# Fitting a nanobody to a nitrogenase-associated protein

The target is a nitrogenase-associated protein from Gammaproteobacteria. The site of interest is formed mainly by two helices and the loops that follow them, with the N-terminus and a strand alongside.

Target sequence: MTDLVFYEKPGCIGNKQQKAILRRLGVSLEVRDILSENWTAESLRSFFGNKAVPAWFNESAPQVKSGEINTDHLNETEALRLMVDQPILIKRPLMIYQSLKQSGFTVGPVLDYLGVNLNDGQKVETCPMSDQPCETVP

Starting nanobody: QWQLVESGGGLVQAGGSLRLSCTASGFAVSKHPMGWYRQTAGNEREWVAFIYVGGATRYADSVKGRFTISRDNAKNTVYLQMNSLKPEDTAVYYCAAFDSRTRELSWGQGTPVTVSS

Here is the predicted structure of the unmutated complex.
């Protein structure tokens, strides 16, 4: 695989900014819709590596924010089943570069290989939903 | 403070070769994505090549097979070997380094390359 596969939610401002960073560095992207993929537990599991199950989840998803899903109480099998059923729960982006896979635009094998390091206390402003404002209204 | 200093540009005949150098200070080239861009008058800068921390390299289609990016970590220097040069390679060539703190590229001053027929 010579290109970076980037699974996004179409219209997500955060994913758009992340793609722009990668493209500025000459990374060729194959963009896919995370919500349209036919996920299986097996196909998802490899993106999460050694992260604890709560770190696999999109914290901004309504089901997680409301407490309907308590990620602290899920084992791997339960988490993957929920994510196959509801891909919005998956922490975005999912990335594949060569044989490396990761979830989230943060410290991980893909970004480490590319040399994109975002772990120093500066935050990428991301909007979890493209149709909602990310700024405080005066 | 990050500094990037390009050298090696000049006038060369079509079919000829040049090697550009970019010496960095303030950071290690081994720890940041490094690249080359070029710019002609009136146009945006065009990426040419990148070398990533893990060693993968990428090239624009227009230079693939003719240009090679490399680095020498001991000299803190990145190179662009340009072979089989064409008049359309004429541009100012800029070294770039990705700074994850600002999430921007840091640029050198540029080195002009002119390829004559």

What follows is a ranked series of variants, each made from and compared with the best design so far, the template. All structures, and all verdicts on whether binding rises, falls or holds, are computed rather than measured. Numbering runs sequentially along each chain, without an antibody scheme.

## The CDR2 and CDR3 loops

Round 1 combines Tyr52→Ile and Val53→Leu in CDR2 with Thr102→Asn and Arg103→Glu in CDR3, and predicted affinity is lower than for the start. Neither design can be placed reliably on the target, so contacts cannot explain the difference. The start remains the template.

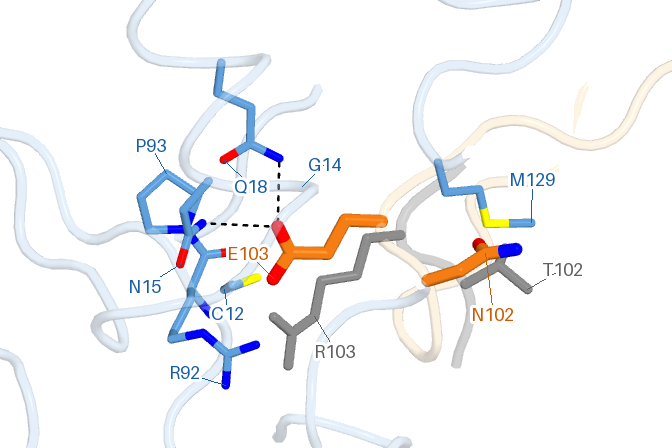
Arg103→Glu and Thr102→Asn near target Asn15, Gln18 and Arg92, with the template overlaid on the variant's pose, old side chains gray, new ones orange and target residues blue. Throughout, dashed lines are the polar contacts of just the one model drawn; the description keeps to bonds found in a majority of the models.

Given Gly54→Ala in CDR2 and Ser100→Ala, Arg101→Lys and Leu105→Asp in CDR3, the model expects diminished binding in round 2. Again there is no dependable structure to interpret, and all four replacements are dropped.

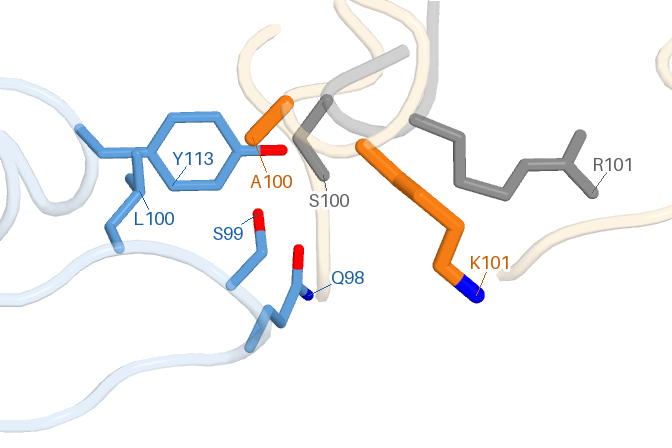
Ser100→Ala and Arg101→Lys near target Gln98, Leu100 and Tyr113, overlaid in the variant's pose.

With Arg103→Ile applied in round 3, binding is predicted to be enhanced. The nanobody now takes up a defined position, with Ile103 of CDR3 resting against target Ile21, Leu118 and Gln122. That largely hydrophobic patch probably suits a compact, branched hydrocarbon better than a long, charged arginine. This variant becomes the template.

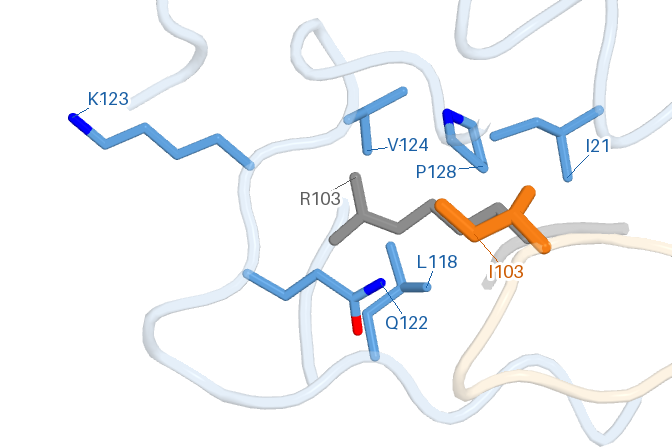
Arg103→Ile beside target Ile21, Leu118 and Gln122.

## CDR1, CDR2 and the ends of the helices

Round 4 makes Pro33→Thr in CDR1, and predicted affinity is lower than the template's. Proline lies against target Leu25 and Gly115, whereas threonine hydrogen-bonds to the backbone of target Leu114. Among other shifts, binder Val53 loses its packing against target Leu114, and binder Arg58 leaves target Met1 for a salt bridge with Asp3. The new polar bonds apparently do not repay the lost nonpolar contact, and proline stays.

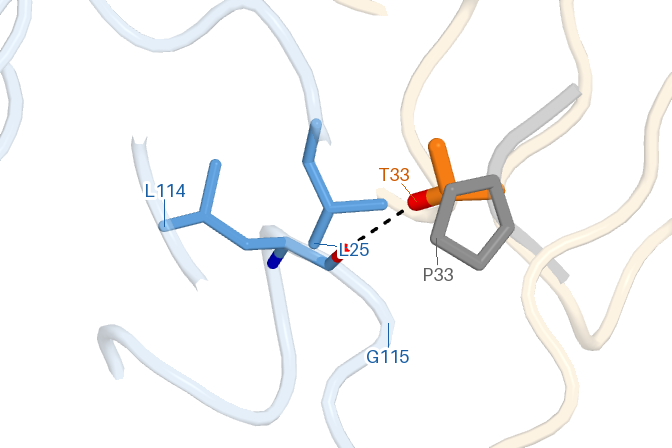
Pro33→Thr beside target Leu25, Leu114 and Gly115.

Given Ala56→Asp in CDR2, the model expects essentially unaltered binding in round 5. Both residues touch target Tyr113 and hydrogen-bond to it through their backbone. Aspartate exchanges alanine's packing against target Tyr97 for a hydrogen bond, and binder Arg58 bonds to that tyrosine too. The cost of stripping water from a carboxylate may cancel these gains. The template keeps alanine.

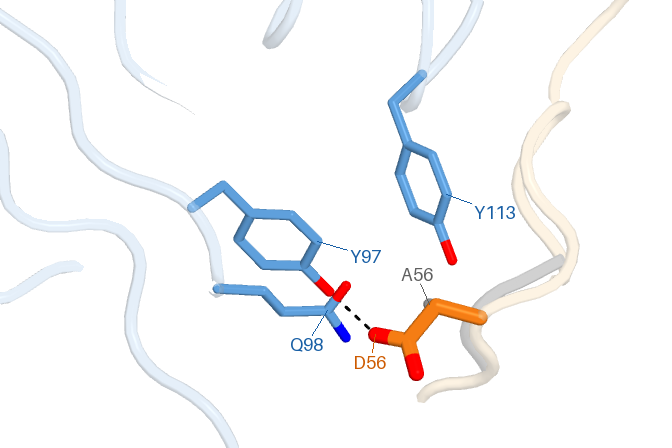
Ala56→Asp beside target Tyr97 and Tyr113.

With Arg58→Leu applied to CDR2 in round 6, predicted binding is greatly reduced. Arginine lies along target Met1 and hydrogen-bonds to the backbone of target Gly26, while the leucine variant has no reliable placement and is dropped. Leucine's side chain cannot make that bond, and this spot may prefer a polar residue.

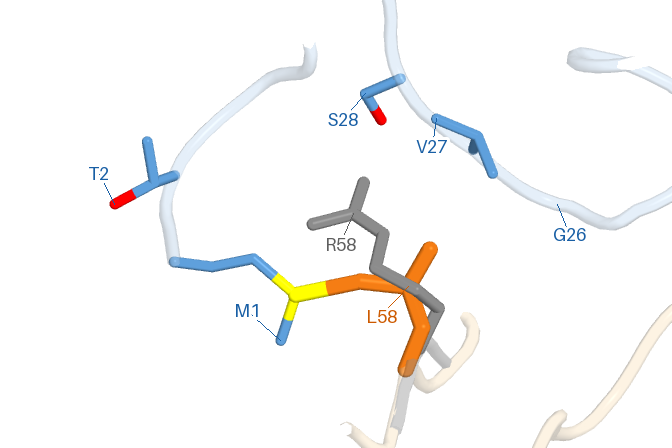
Arg58→Leu near target Met1, Gly26 and Val27.

Round 7 joins Pro33→Val, Val53→Pro, Arg58→Ser and Ile103→Arg, and predicted affinity is far lower, so the template stands. All four original residues touch the target, but the variant finds no clear position. Restoring Arg103 undoes round 3, and proline, which lacks an amide hydrogen, could disturb the backbone bond between binder Val53 and target Tyr113. Their separate effects are unknown.

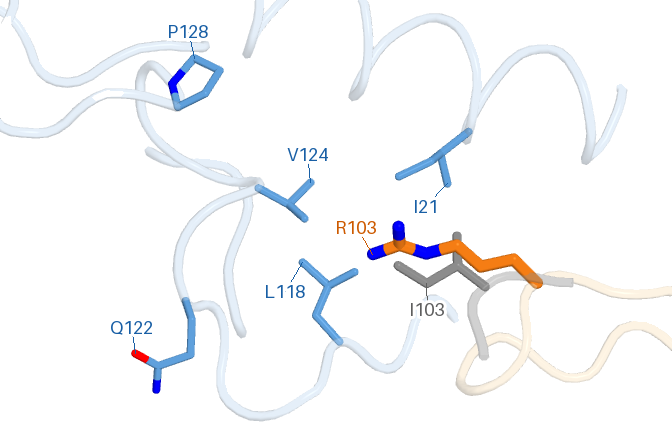
Ile103→Arg near target Ile21, Leu118 and Gln122.

Given Pro33→Ile in round 8, the model expects greatly improved binding. Isoleucine keeps proline's contacts with target Leu25 and Gly115 and also reaches Leu114. Nearby, binder Phe50 gains contact with target Gly26, while binder Tyr52 stops packing against target Leu25. Threonine is branched too, so its poorer showing suggests that nonpolar bulk is what counts between these leucines. Ile33 joins Ile103 in the template.

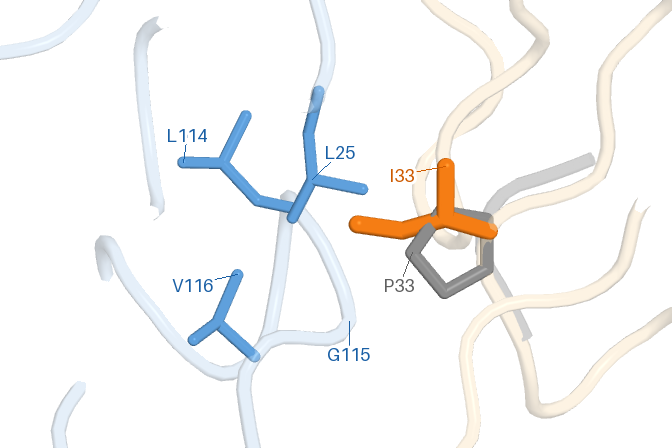
Pro33→Ile beside target Leu25, Leu114, Gly115 and Val116.

## The CDR2 glycines at target Tyr113

With Gly55→Lys applied in round 9, computed binding is sharply reduced. Gly55 only grazes target Tyr113, yet the variant cannot be placed with confidence, so contacts alone do not explain the loss. The loop may need backbone angles that glycine adopts most easily. Glycine is retained.

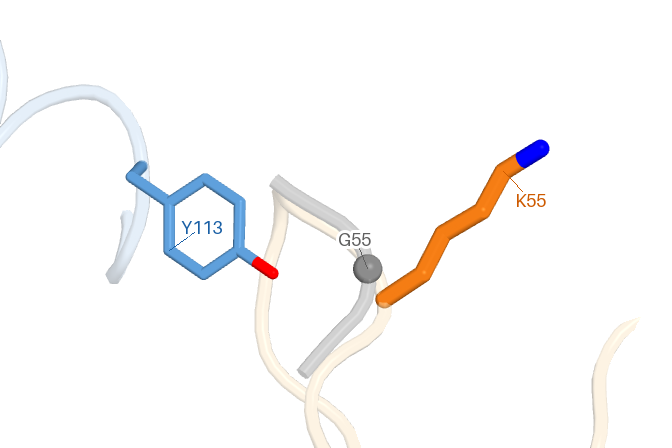
Gly55→Lys near target Tyr113.

Round 10 tries Gly54→Tyr, and predicted affinity is far below the template's. Gly54 hydrogen-bonds to target Tyr113, including backbone to backbone, and the variant has no dependable position. Such a close approach probably leaves little room for an aromatic ring, so this glycine stays as well.

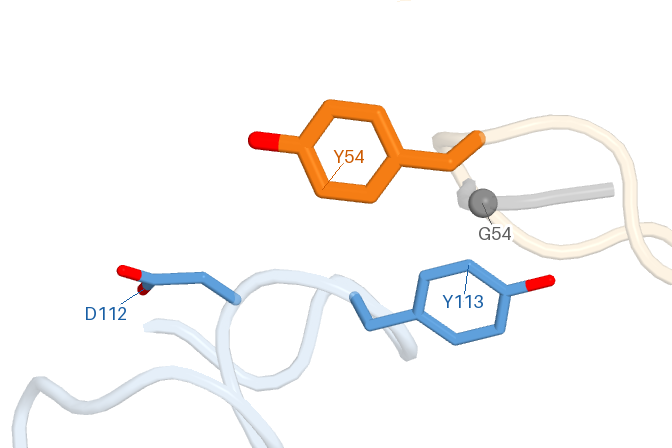
Gly54→Tyr near target Asp112 and Tyr113.

## CDR3 and its neighboring loops

Given Ile33→Val, Arg58→Ser, Phe98→Trp and Ser100→Pro in round 11, the model expects diminished binding. In the template, Phe98 rests on target Leu25 and Val116, and Ser100 bonds to the backbone of target Asn117. The variant sits differently: Val33 meets target Tyr113 and Pro128, Trp98 meets target Pro128 and Met129, Pro100 lies by target Gln98 and Leu100, and Ser58 only brushes target Val124. Leaving target Leu25 may be costly, but no one replacement can be blamed, and none is kept.

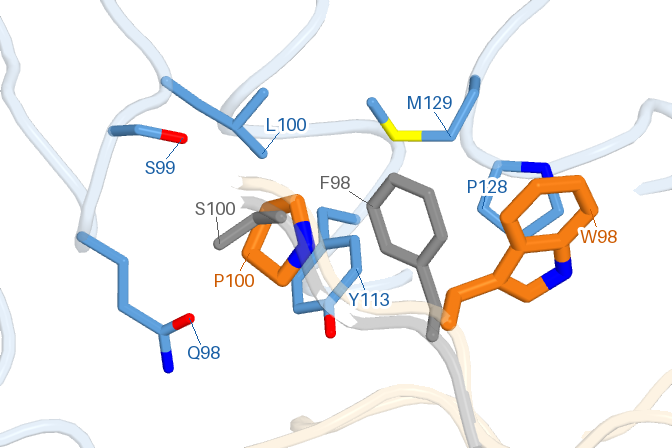
Ser100→Pro and Phe98→Trp near target Gln98, Tyr113 and Pro128, overlaid in the variant's pose.

With Val53→Leu, Ile103→Glu and Glu104→Lys applied in round 12, predicted binding is greatly reduced, and no reliable structure emerges. In the template, which is kept, Val53 pairs with the backbone of target Tyr113 and Leu114. In that arrangement Glu103 would bring a charge to target Ile21 and Leu118, and Lys104 would sit near the like-charged target Arg24. Either could contribute.

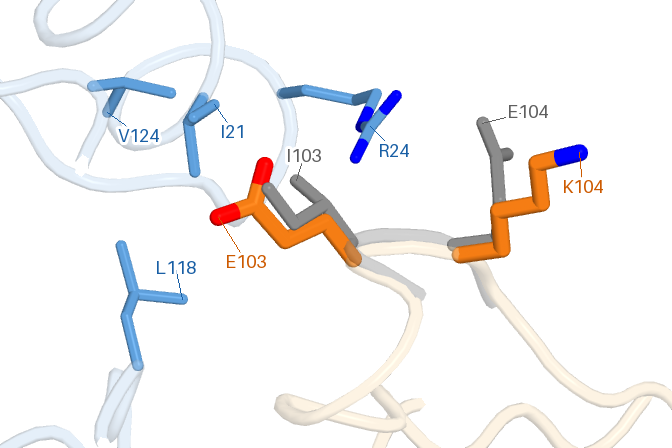
Ile103→Glu and Glu104→Lys near target Ile21, Arg24 and Leu118, overlaid in the template's pose.

Round 13 combines Gly55→His, Ser100→Phe and Leu105→Val, and predicted affinity is far lower. The variant has no clear placement and is set aside. Leu105 only skims target Leu25, so likelier causes are losing Gly55, as in round 9, or putting a bulky ring where Ser100 meets target Asn117.

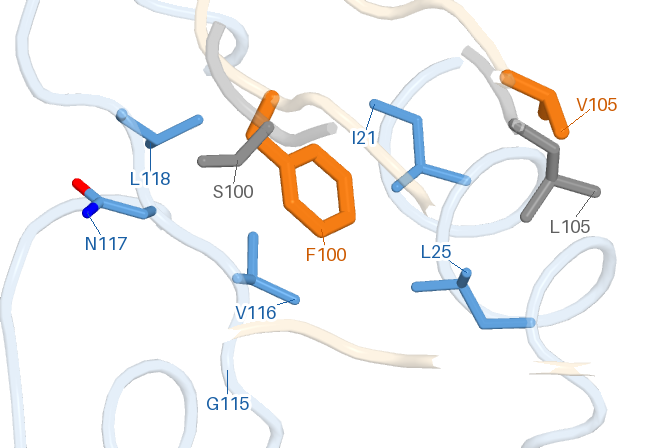
Ser100→Phe and Leu105→Val near target Leu25, Asn117 and Leu118.

Given Gly54→Ile, Arg58→Gln and Ile103→Leu in round 14, the model expects severely diminished binding. The original residues engage target Tyr113, the Met1 and Gly26 corner, and the Ile21 patch, respectively, while the variant's position is uncertain. Round 10 makes the lost glycine a plausible cause, though it is not isolated here. The template is unchanged.

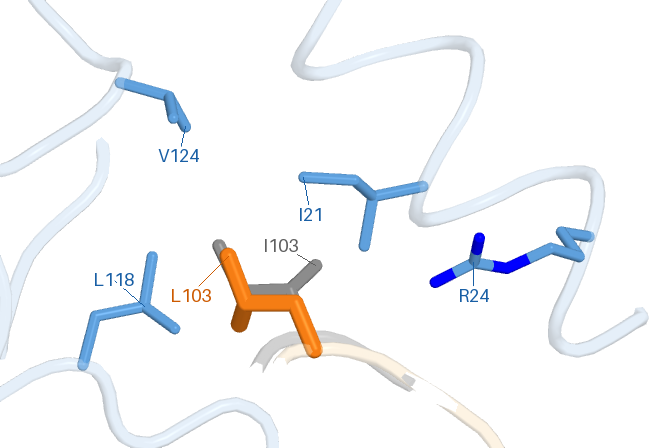
Ile103→Leu near target Ile21, Arg24 and Leu118, overlaid in the template's pose.

With Ile33→Phe, Ile103→Leu and Glu104→Asp applied in round 15, binding is predicted to be enhanced. Phe33 keeps target Leu25 and Gly115 and adds a backbone bond to Gly115, but no longer reaches Leu114. Leu103 shifts from target Ile21 and Leu118 to Val124. Asp104 forms a salt bridge with target Arg24, which the glutamate scarcely touched.

Elsewhere, binder His32 engages target Asn117 and binder Tyr52 meets target Tyr113, while binder Trp47 and Val53 let go of target Gly26 and Leu114, respectively. The new bonds may outweigh the losses, but credit belongs to the set, and all three replacements enter the template.

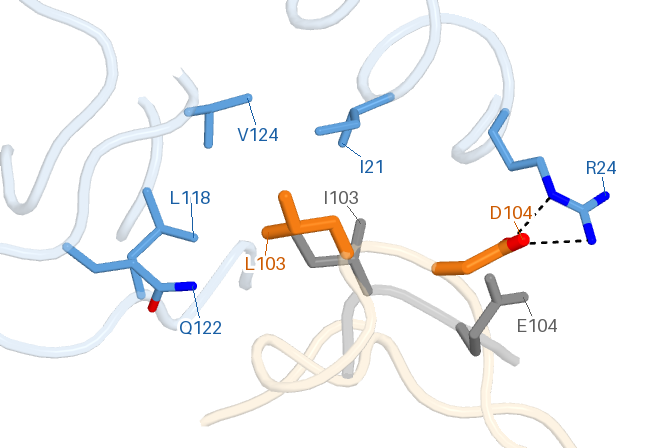
Ile103→Leu and Glu104→Asp near target Ile21, Arg24 and Val124.

Round 16 brings Phe33→Ile, Arg58→Ser, Ser100→Ala and Leu103→Ile, and predicted affinity is higher than the template's. Ile33 regains target Leu114, Ile103 returns to target Ile21, Leu118 and Gln122, and binder Trp47 and Val53 recover their lost contacts.

Several polar links disappear. Ser58 simply rests on target Met1, where arginine bonded to target Asp3 and Gly26. Ala100 gives up serine's bond to target Asn117, and binder His32 also releases that residue. A better hydrophobic fit plausibly compensates, although the four effects cannot be separated. This variant, still carrying Asp104, becomes the template.

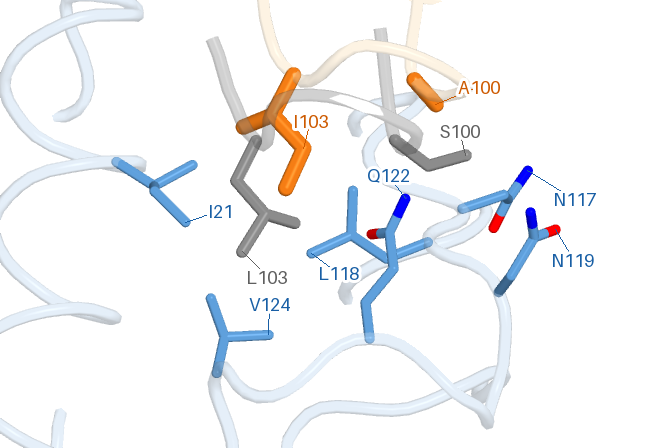
Leu103→Ile and Ser100→Ala near target Ile21, Asn117, Leu118 and Gln122.

## The aromatic residues around target Leu25

Given Tyr52→Trp in CDR2, the model expects greatly diminished binding in round 17. Tyrosine nestles against target Met1, Val27 and Leu114 and hydrogen-bonds to the backbone of target Leu25 and Gly26. Tryptophan is larger and lacks the hydroxyl, which may be why the variant has no reliable placement. Tyrosine stays.

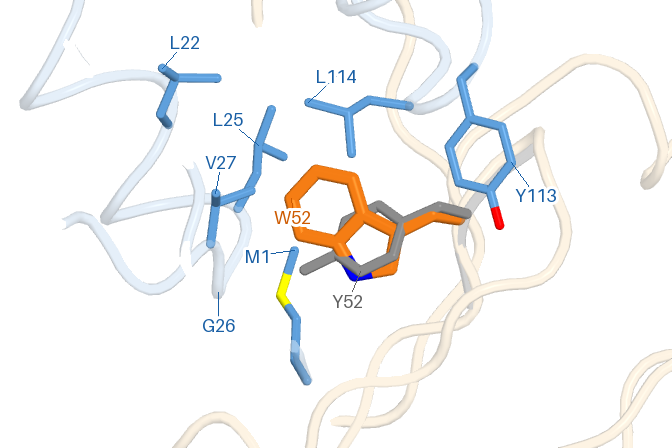
Tyr52→Trp near target Met1, Leu25, Gly26 and Leu114, overlaid in the template's pose.

With Phe98→Trp, Ala100→Pro, Ile103→Arg and Asp104→Glu applied in round 18, predicted binding is reduced. CDR3 leaves target Leu25 and Ile21 for another surface. Trp98 lies against target Ala52, Pro54 and Ala55, Pro100 meets target Asp72, Arg103 forms a salt bridge with target Glu59, and Glu104 has no lasting partner. These contacts apparently do not match those they displace, and the template stands.

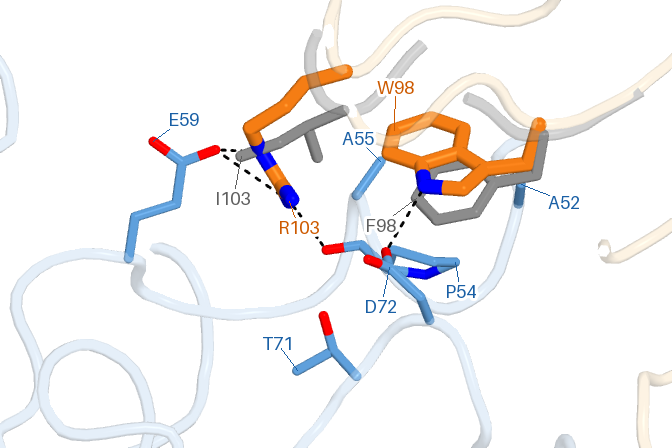
Ile103→Arg and Phe98→Trp near target Pro54, Glu59 and Asp72, overlaid in the variant's pose.

## The whole interface

The best design overall is the round 16 variant, which differs from the start by Pro33→Ile, Arg58→Ser, Ser100→Ala, Arg103→Ile and Glu104→Asp. Its predicted binding is far better than the start's, and its interface is modelled with confidence.

Final nanobody: QWQLVESGGGLVQAGGSLRLSCTASGFAVSKHIMGWYRQTAGNEREWVAFIYVGGATSYADSVKGRFTISRDNAKNTVYLQMNSLKPEDTAVYYCAAFDARTIDLSWGQGTPVTVSS

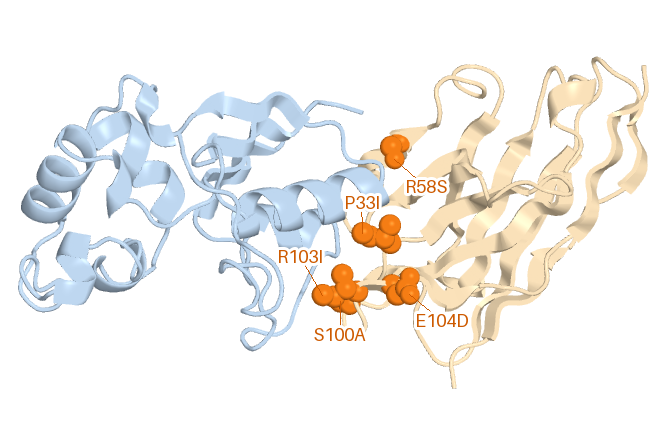
The final complex, with the target pale blue, the binder pale orange and side chains that differ from the start as orange spheres.

The predictions favor two hydrophobic anchors on the binder: position 33 against target Leu25, Leu114 and Gly115, and position 103 against target Ile21, Leu118 and Gln122. Isoleucine at each is supported by a single replacement, and phenylalanine at 33 with leucine at 103 also works in one combination.

They also favor a CDR2 that keeps its shape. Tyr52 supplies both a ring and a hydroxyl, the backbones of Val53, Gly54 and Ala56 bond to target Tyr113, and Gly55 appears to support the loop. Binder Trp47, Phe50 and Phe98 add aromatic cover around target Leu25 and Gly26. There is more latitude at binder position 56, which accepts alanine or aspartate, and at 58, where arginine and serine both appear in favored designs.

The replacements to avoid, as modelled, are threonine at 33, a charge at 103, tryptophan at 52, leucine at 58 and large side chains at 54 or 55. Extra hydrogen bonds and salt bridges do not reliably raise predicted affinity here, so the nonpolar fit and the CDR2 backbone pairing come first.